# A nanobody against a Vagococcus DUF2969 domain-containing protein

Target, the DUF2969 domain-containing protein from Vagococcus: MMRKNKPVEVEIKETETIKDGKTIVCHQLFIGKKMIGEVLEVDSSKYEIKSEESFVGIAKTMDQGYEEVLRNWNLHN

Starting nanobody, numbered sequentially along the chain: DVQLVESGGGLVQPGGSLRLSCAASESIFSGNAMAWYRQGPGEQRELVAVILTSGITGYADSVKGRFTISRDNAKNMVYLLMSNLRPEDTAVYYCNRLRRSPWGQGTQVTVSS

Predicted structure:
Amino acid sequence: MMRKNKPVEVEIKETETIKDGKTIVCHQLFIGKKMIGEVLEVDSSKYEIKSEESFVGIAKTMDQGYEEVLRNWNLHN
Amino acid sequence: DVQLVESGGGLVQPGGSLRLSCAASESIFSGNAMAWYRQGPGEQRELVAVILTSGITGYADSVKGRFTISRDNAKNMVYLLMSNLRPEDTAVYYCNRLRRSPWGQGTQVTVSS
């Protein structure tokens, strides 16, 4: 467990949003009261990643999406 | 082989604890983030906790600090340790990979004052 070197607990919120006329699932990640990023499930193999509302890339799994959000946050905090 | 079996639910007093278990087929479990969802009476199913293959975890605000998700990759098991339970935690709890069919039958947790 690697979380002892980061004394924060990640809060998640699963929501739905409309993109290009389709309903897609979004996972918002928070540390404290600050949203640090989002992972949008476009389909089962395509996840769009945002860090503090800026698009940062595409992942093939939700796992990779979460990791990229956290990596970007670590680089700026 | 394509099964999700949740167990460990029951009736508990406020402030009590329960440990939920989920047995998942290899095809659902291997290589996937796993999650617990819950659905209370008249409510939509909501995400409660997630655990990545890496072991990174995340929680809904309503359960943060009270629930702990874990996984045993050798046994294809996911667990939810619930503590300091409140009446609003009453729900049917489901495990799955993130937002995918099929769903299991779930396990009922009832927190009665």

All structures here are computed, and the effect of each substitution is inferred from those predictions rather than measured.

## CDR2 against the target's strand and helix

Once G58I and Y59H are introduced, the nanobody is predicted to bind about as tightly as before. Gly58 only brushes the target's Val10 and Ile12, whereas isoleucine packs against Val10, Glu11, Ile12, Leu29 and Tyr66. Histidine, however, keeps only the backbone pairing with Ile12, losing Tyr59's pairing with Val10 and its packing on Glu9. Gains and losses may cancel, and the starting sequence remains the working design.

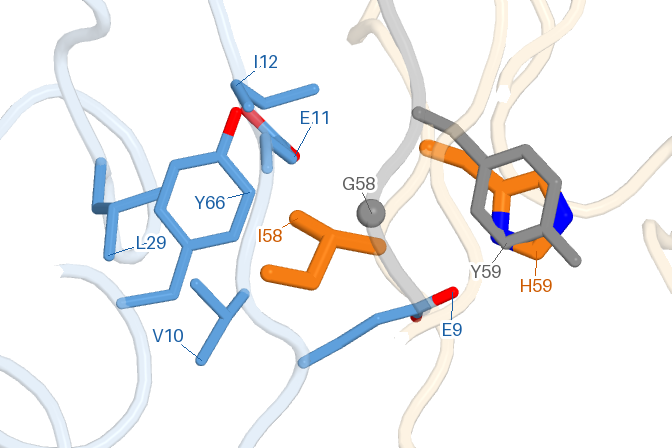
G58I and Y59H near target Val10, Ile12 and Tyr66, with old side chains gray, new ones orange and target residues blue. Each close-up shows one of several predicted models, with close polar atoms joined by dashes; only those that persist from model to model count as bonds in the text.

Predicted binding with S54G worsens sharply. Ser54 hydrogen-bonds to Glu67 on the target's helix; with glycine, no reliable complex emerges. Losing the hydroxyl, or loosening the loop, could explain this.

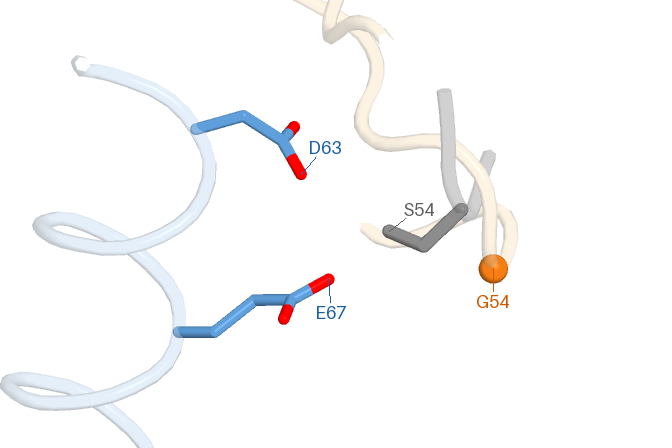
S54G beside target Asp63 and Glu67.

For L52A, the computed result is far weaker binding. Leu52 lies against the target's Asp63 and Tyr66, and the alanine variant cannot be placed with confidence. A methyl group is probably too short to cover that surface.

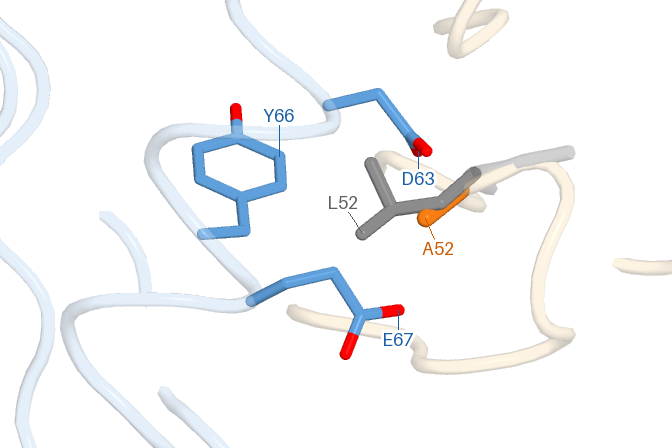
L52A facing target Asp63, Tyr66 and Glu67.

## CDR1, CDR3 and the acidic surfaces

Predicted affinity following A33P and R99D falls far below that of the working design, and the docking becomes uncertain. In CDR1, Ala33 makes a backbone hydrogen bond to the target's Asp63; in CDR3, Arg99 packs on Val25 and forms salt bridges with Glu14 and Glu16. Proline has no amide hydrogen to donate, and aspartate would face like charges, so either could be responsible.

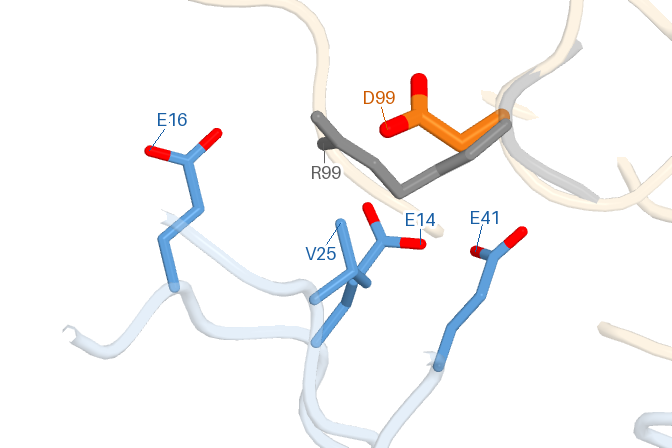
R99D, laid onto the earlier pose, near target Glu14, Glu16 and Val25.

L98Y yields a nanobody expected to grip the target much less firmly. Leu98 in CDR3 rests on the target's His27 and Met62, while the tyrosine variant finds no convincing position. The larger, rigid ring may not fit there.

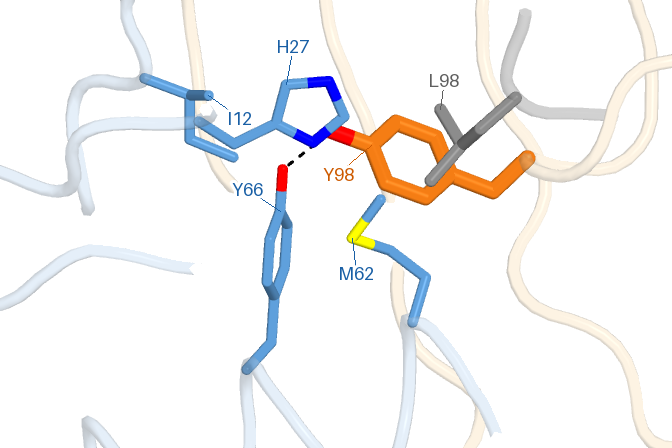
L98Y among target Ile12, His27, Met62 and Tyr66.

## The loops facing the helix

With L52Y and S54T introduced, the nanobody becomes a much weaker binder in the prediction, with no dependable binding mode. Both substitutions add bulk where Leu52 meets the target's Asp63 and Tyr66 and Ser54 meets Glu67. Threonine keeps a hydroxyl, so crowding is plausible, though this trial cannot say at which position.

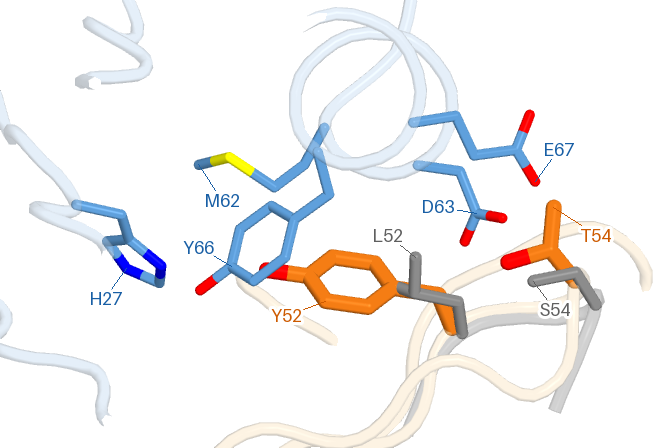
L52Y and S54T, laid onto the earlier pose, near target Asp63, Tyr66 and Glu67.

Modelled binding with A33K and I56Q worsens greatly, leaving the complex poorly defined. Lysine might seem suited to the target's Asp63, but Ala33 binds it through the backbone and may have little room to grow. Glutamine also puts a polar group where Ile56 packs on the target's Leu70. The two effects cannot be separated.

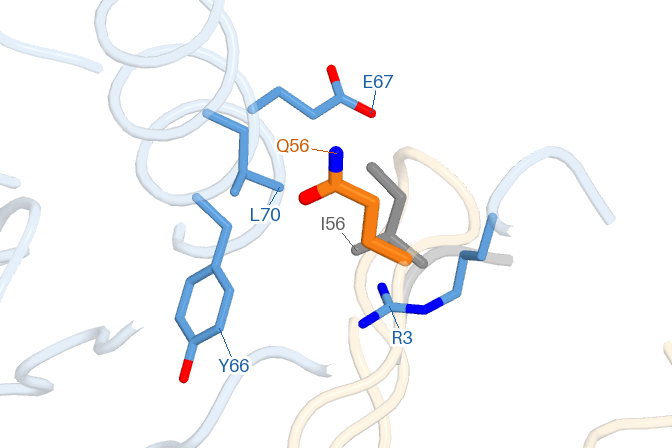
I56Q, laid onto the earlier pose, near target Tyr66, Glu67 and Leu70.

The calculation for N32G gives tighter binding. Asparagine and glycine alike only graze the target's Asp63, so this contact does not explain the gain; glycine may let CDR1 settle differently. N32G joins the working design, in which Arg100 of CDR3 now reaches the target's Glu41, Ser44 and Tyr47.

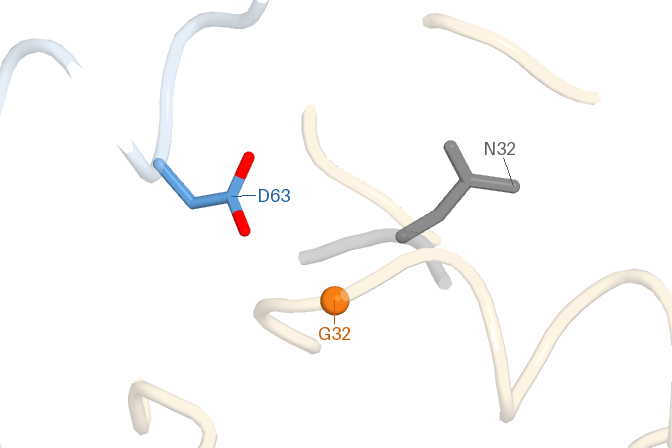
N32G next to target Asp63.

Relative to this new working design, predicted affinity following A33N and R100S decreases. Asn33 keeps the backbone bond to the target's Asp63 but loses alanine's packing there. Ser100 touches only the target's Thr61, giving up arginine's salt bridge to Glu41, packing on Ser44 and hydrogen bond to Tyr47. Either loss could matter.

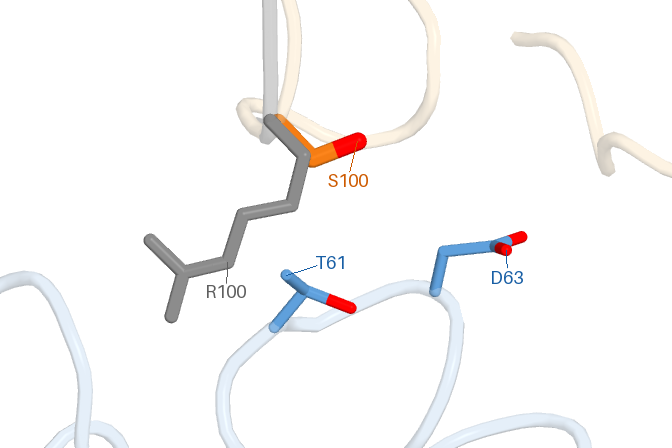
R100S near target Thr61 and Asp63, with the old binder laid onto the new pose.

L52S gives a nanobody modelled to hold the target far less firmly. Leu52 now packs on the target's Tyr66 and Glu67, and with serine the placement is unreliable. Like alanine, serine probably lacks the necessary nonpolar reach.

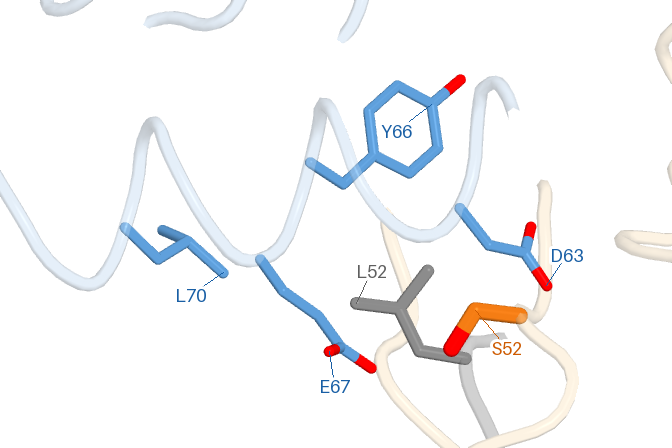
L52S facing target Tyr66, Glu67 and Leu70.

## CDR3 on the target's strands

Once T53L and R99A are introduced, the nanobody is predicted to be a far weaker binder. Neither new residue keeps a stable contact. Thr53 was only skimming the target's Glu67, whereas Arg99 packed on Glu14 and Val25 and paired its charge with Glu14 and Glu16. Removing arginine is the likelier cause, although it is not tested alone.

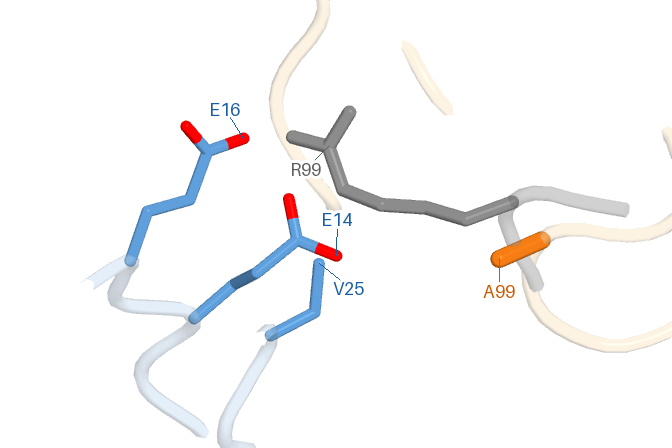
R99A opposite target Glu14, Glu16 and Val25.

Predicted binding with L98N and R100W improves. Asn98 gives up leucine's packing on the target's Met62 and Asp63, only lightly touching Ser44, Tyr47 and Met62. Trp100 exchanges arginine's salt bridge and hydrogen bond for packing on Asp43 and Ser44, a surface its broad ring may suit. Elsewhere, the nanobody's Val50 gains contact with Met62 and its Leu47 a backbone bond to Glu14, while Ala33 loses its bond to Asp63. Both substitutions are carried forward and share the credit.

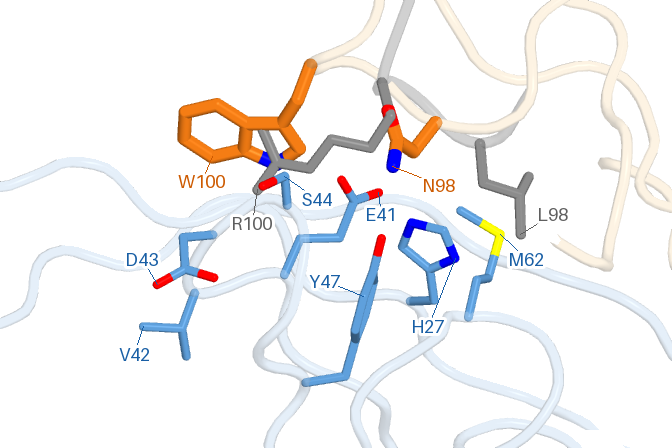
L98N and R100W near target Asp43, Ser44, Tyr47 and Met62.

## CDR2 and its neighbouring contacts

Computed binding for L52G is much weaker. Leucine spans the target's Asp63, Tyr66 and Glu67, while glycine scarcely reaches Asp63. The nanobody's Val50 and Thr53 also lose packing, and its Leu47 loses the bond to Glu14, suggesting that Leu52 helps seat the surrounding interface.

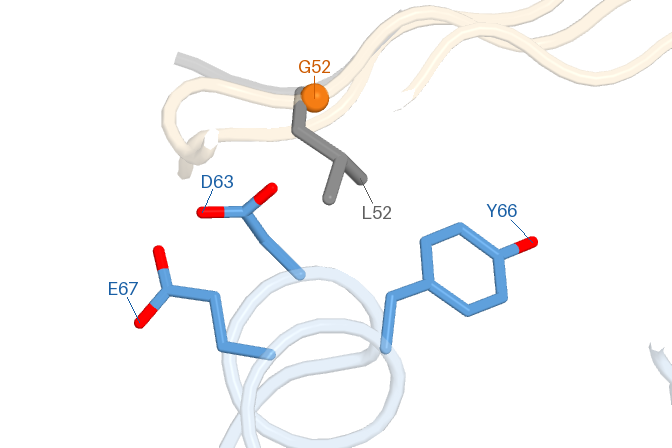
L52G beside target Asp63, Tyr66 and Glu67.

Expected affinity following L52R and Y59F drops steeply, with no trustworthy docking. Phenylalanine should still allow Tyr59's backbone pairing with the target's Val10 and Ile12, so suspicion falls on arginine, without proof. Despite the nearby Asp63 and Glu67, the site seems to prefer leucine's shape to a positive charge.

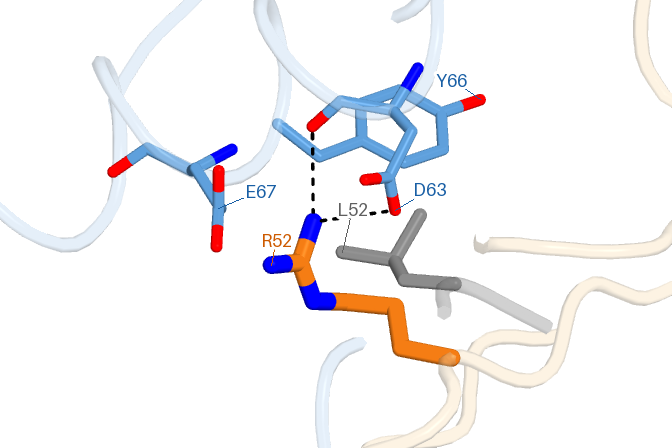
L52R against target Asp63, Tyr66 and Glu67.

G58S yields a nanobody predicted to grip less firmly than the working design. Serine makes more contacts than glycine, packing on the target's Glu11 and Ile12 and hydrogen-bonding to the Ile12 backbone. But the nanobody shifts: its Leu47 loses contacts with Ile12 and Glu14, and Ala33 its packing on Asp63, although new polar contacts form elsewhere. Since isoleucine was tolerated alongside Y59H, the shift seems a better explanation than size alone.

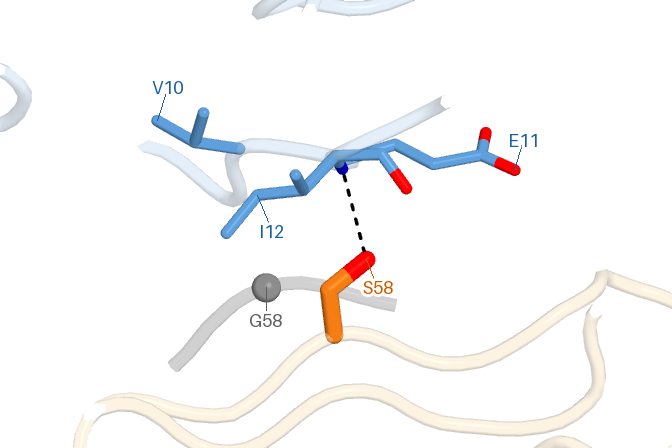
G58S alongside target Val10, Glu11 and Ile12.

With T53I introduced, the nanobody becomes a tighter binder in the model. Thr53 by now packs on the target's Asp63 and makes two hydrogen bonds to it; isoleucine keeps only the backbone one. Meanwhile Ala33 regains its backbone bond to Asp63 and moves its packing to Met62, and the nanobody's Leu47 reaches His27. The benefit therefore appears indirect, perhaps from better-seated loops, and T53I is kept.

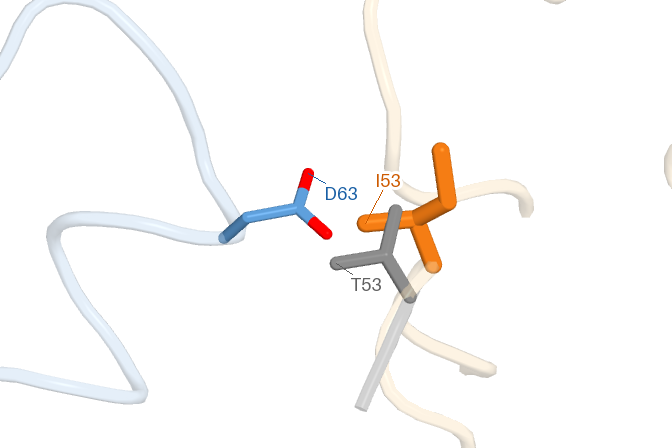
T53I beside target Asp63.

## What this target wants from a binder

The best design carries N32G, T53I, L98N and R100W, and is predicted to bind far better than the start, with a confidently modelled interface.

Final sequence: DVQLVESGGGLVQPGGSLRLSCAASESIFSGGAMAWYRQGPGEQRELVAVILISGITGYADSVKGRFTISRDNAKNMVYLLMSNLRPEDTAVYYCNRNRWSPWGQGTQVTVSS

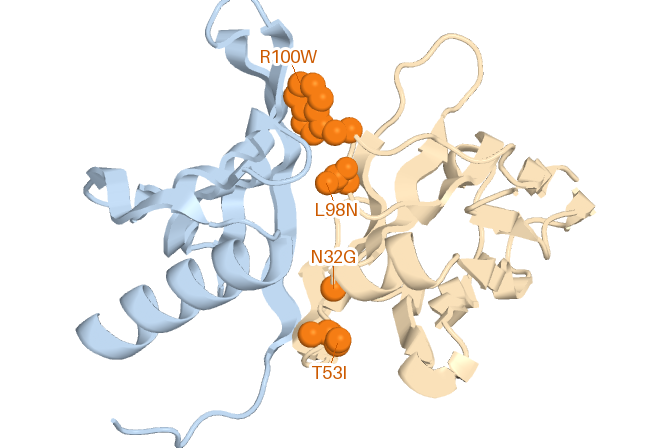
The final complex, with the target pale blue, the nanobody pale orange and changed side chains as orange spheres.

On the target's helix, the predictions favor nonpolar packing framed by hydrogen bonds. The nanobody's Leu52 covers Asp63, Tyr66 and Glu67, and every variant replacing it fares far worse. Val50 meets Ile12, Met62 and Tyr66, and Ile56 meets Leu70. Small Ser54 bonds to Glu67, while the backbones of Ala33 and Ile53 hold Asp63, with glycine preferred to asparagine at 32.

Along the target's strands, the favored design pairs the backbones of its Thr57 and Tyr59 with Val10, and Tyr59 also with Ile12. It keeps Gly58 between them and rests Leu47 on Ile12, Glu14 and His27. In CDR3, the predictions favor a positive Arg99 against Glu14, together with the combination of a small polar Asn98, now bonded to the target's Ser44 and Tyr47, and an aromatic Trp100 lying across Glu41 to Ser44.

The predictions argue against shortening Leu52, removing the Ser54 side chain, or placing tyrosine at 98 or serine at 58. Replacing Ala33 or Arg99 also looks unfavorable, though that evidence comes only from paired substitutions. Extra local contacts do not reliably help here; what seems to count is how the whole nanobody sits.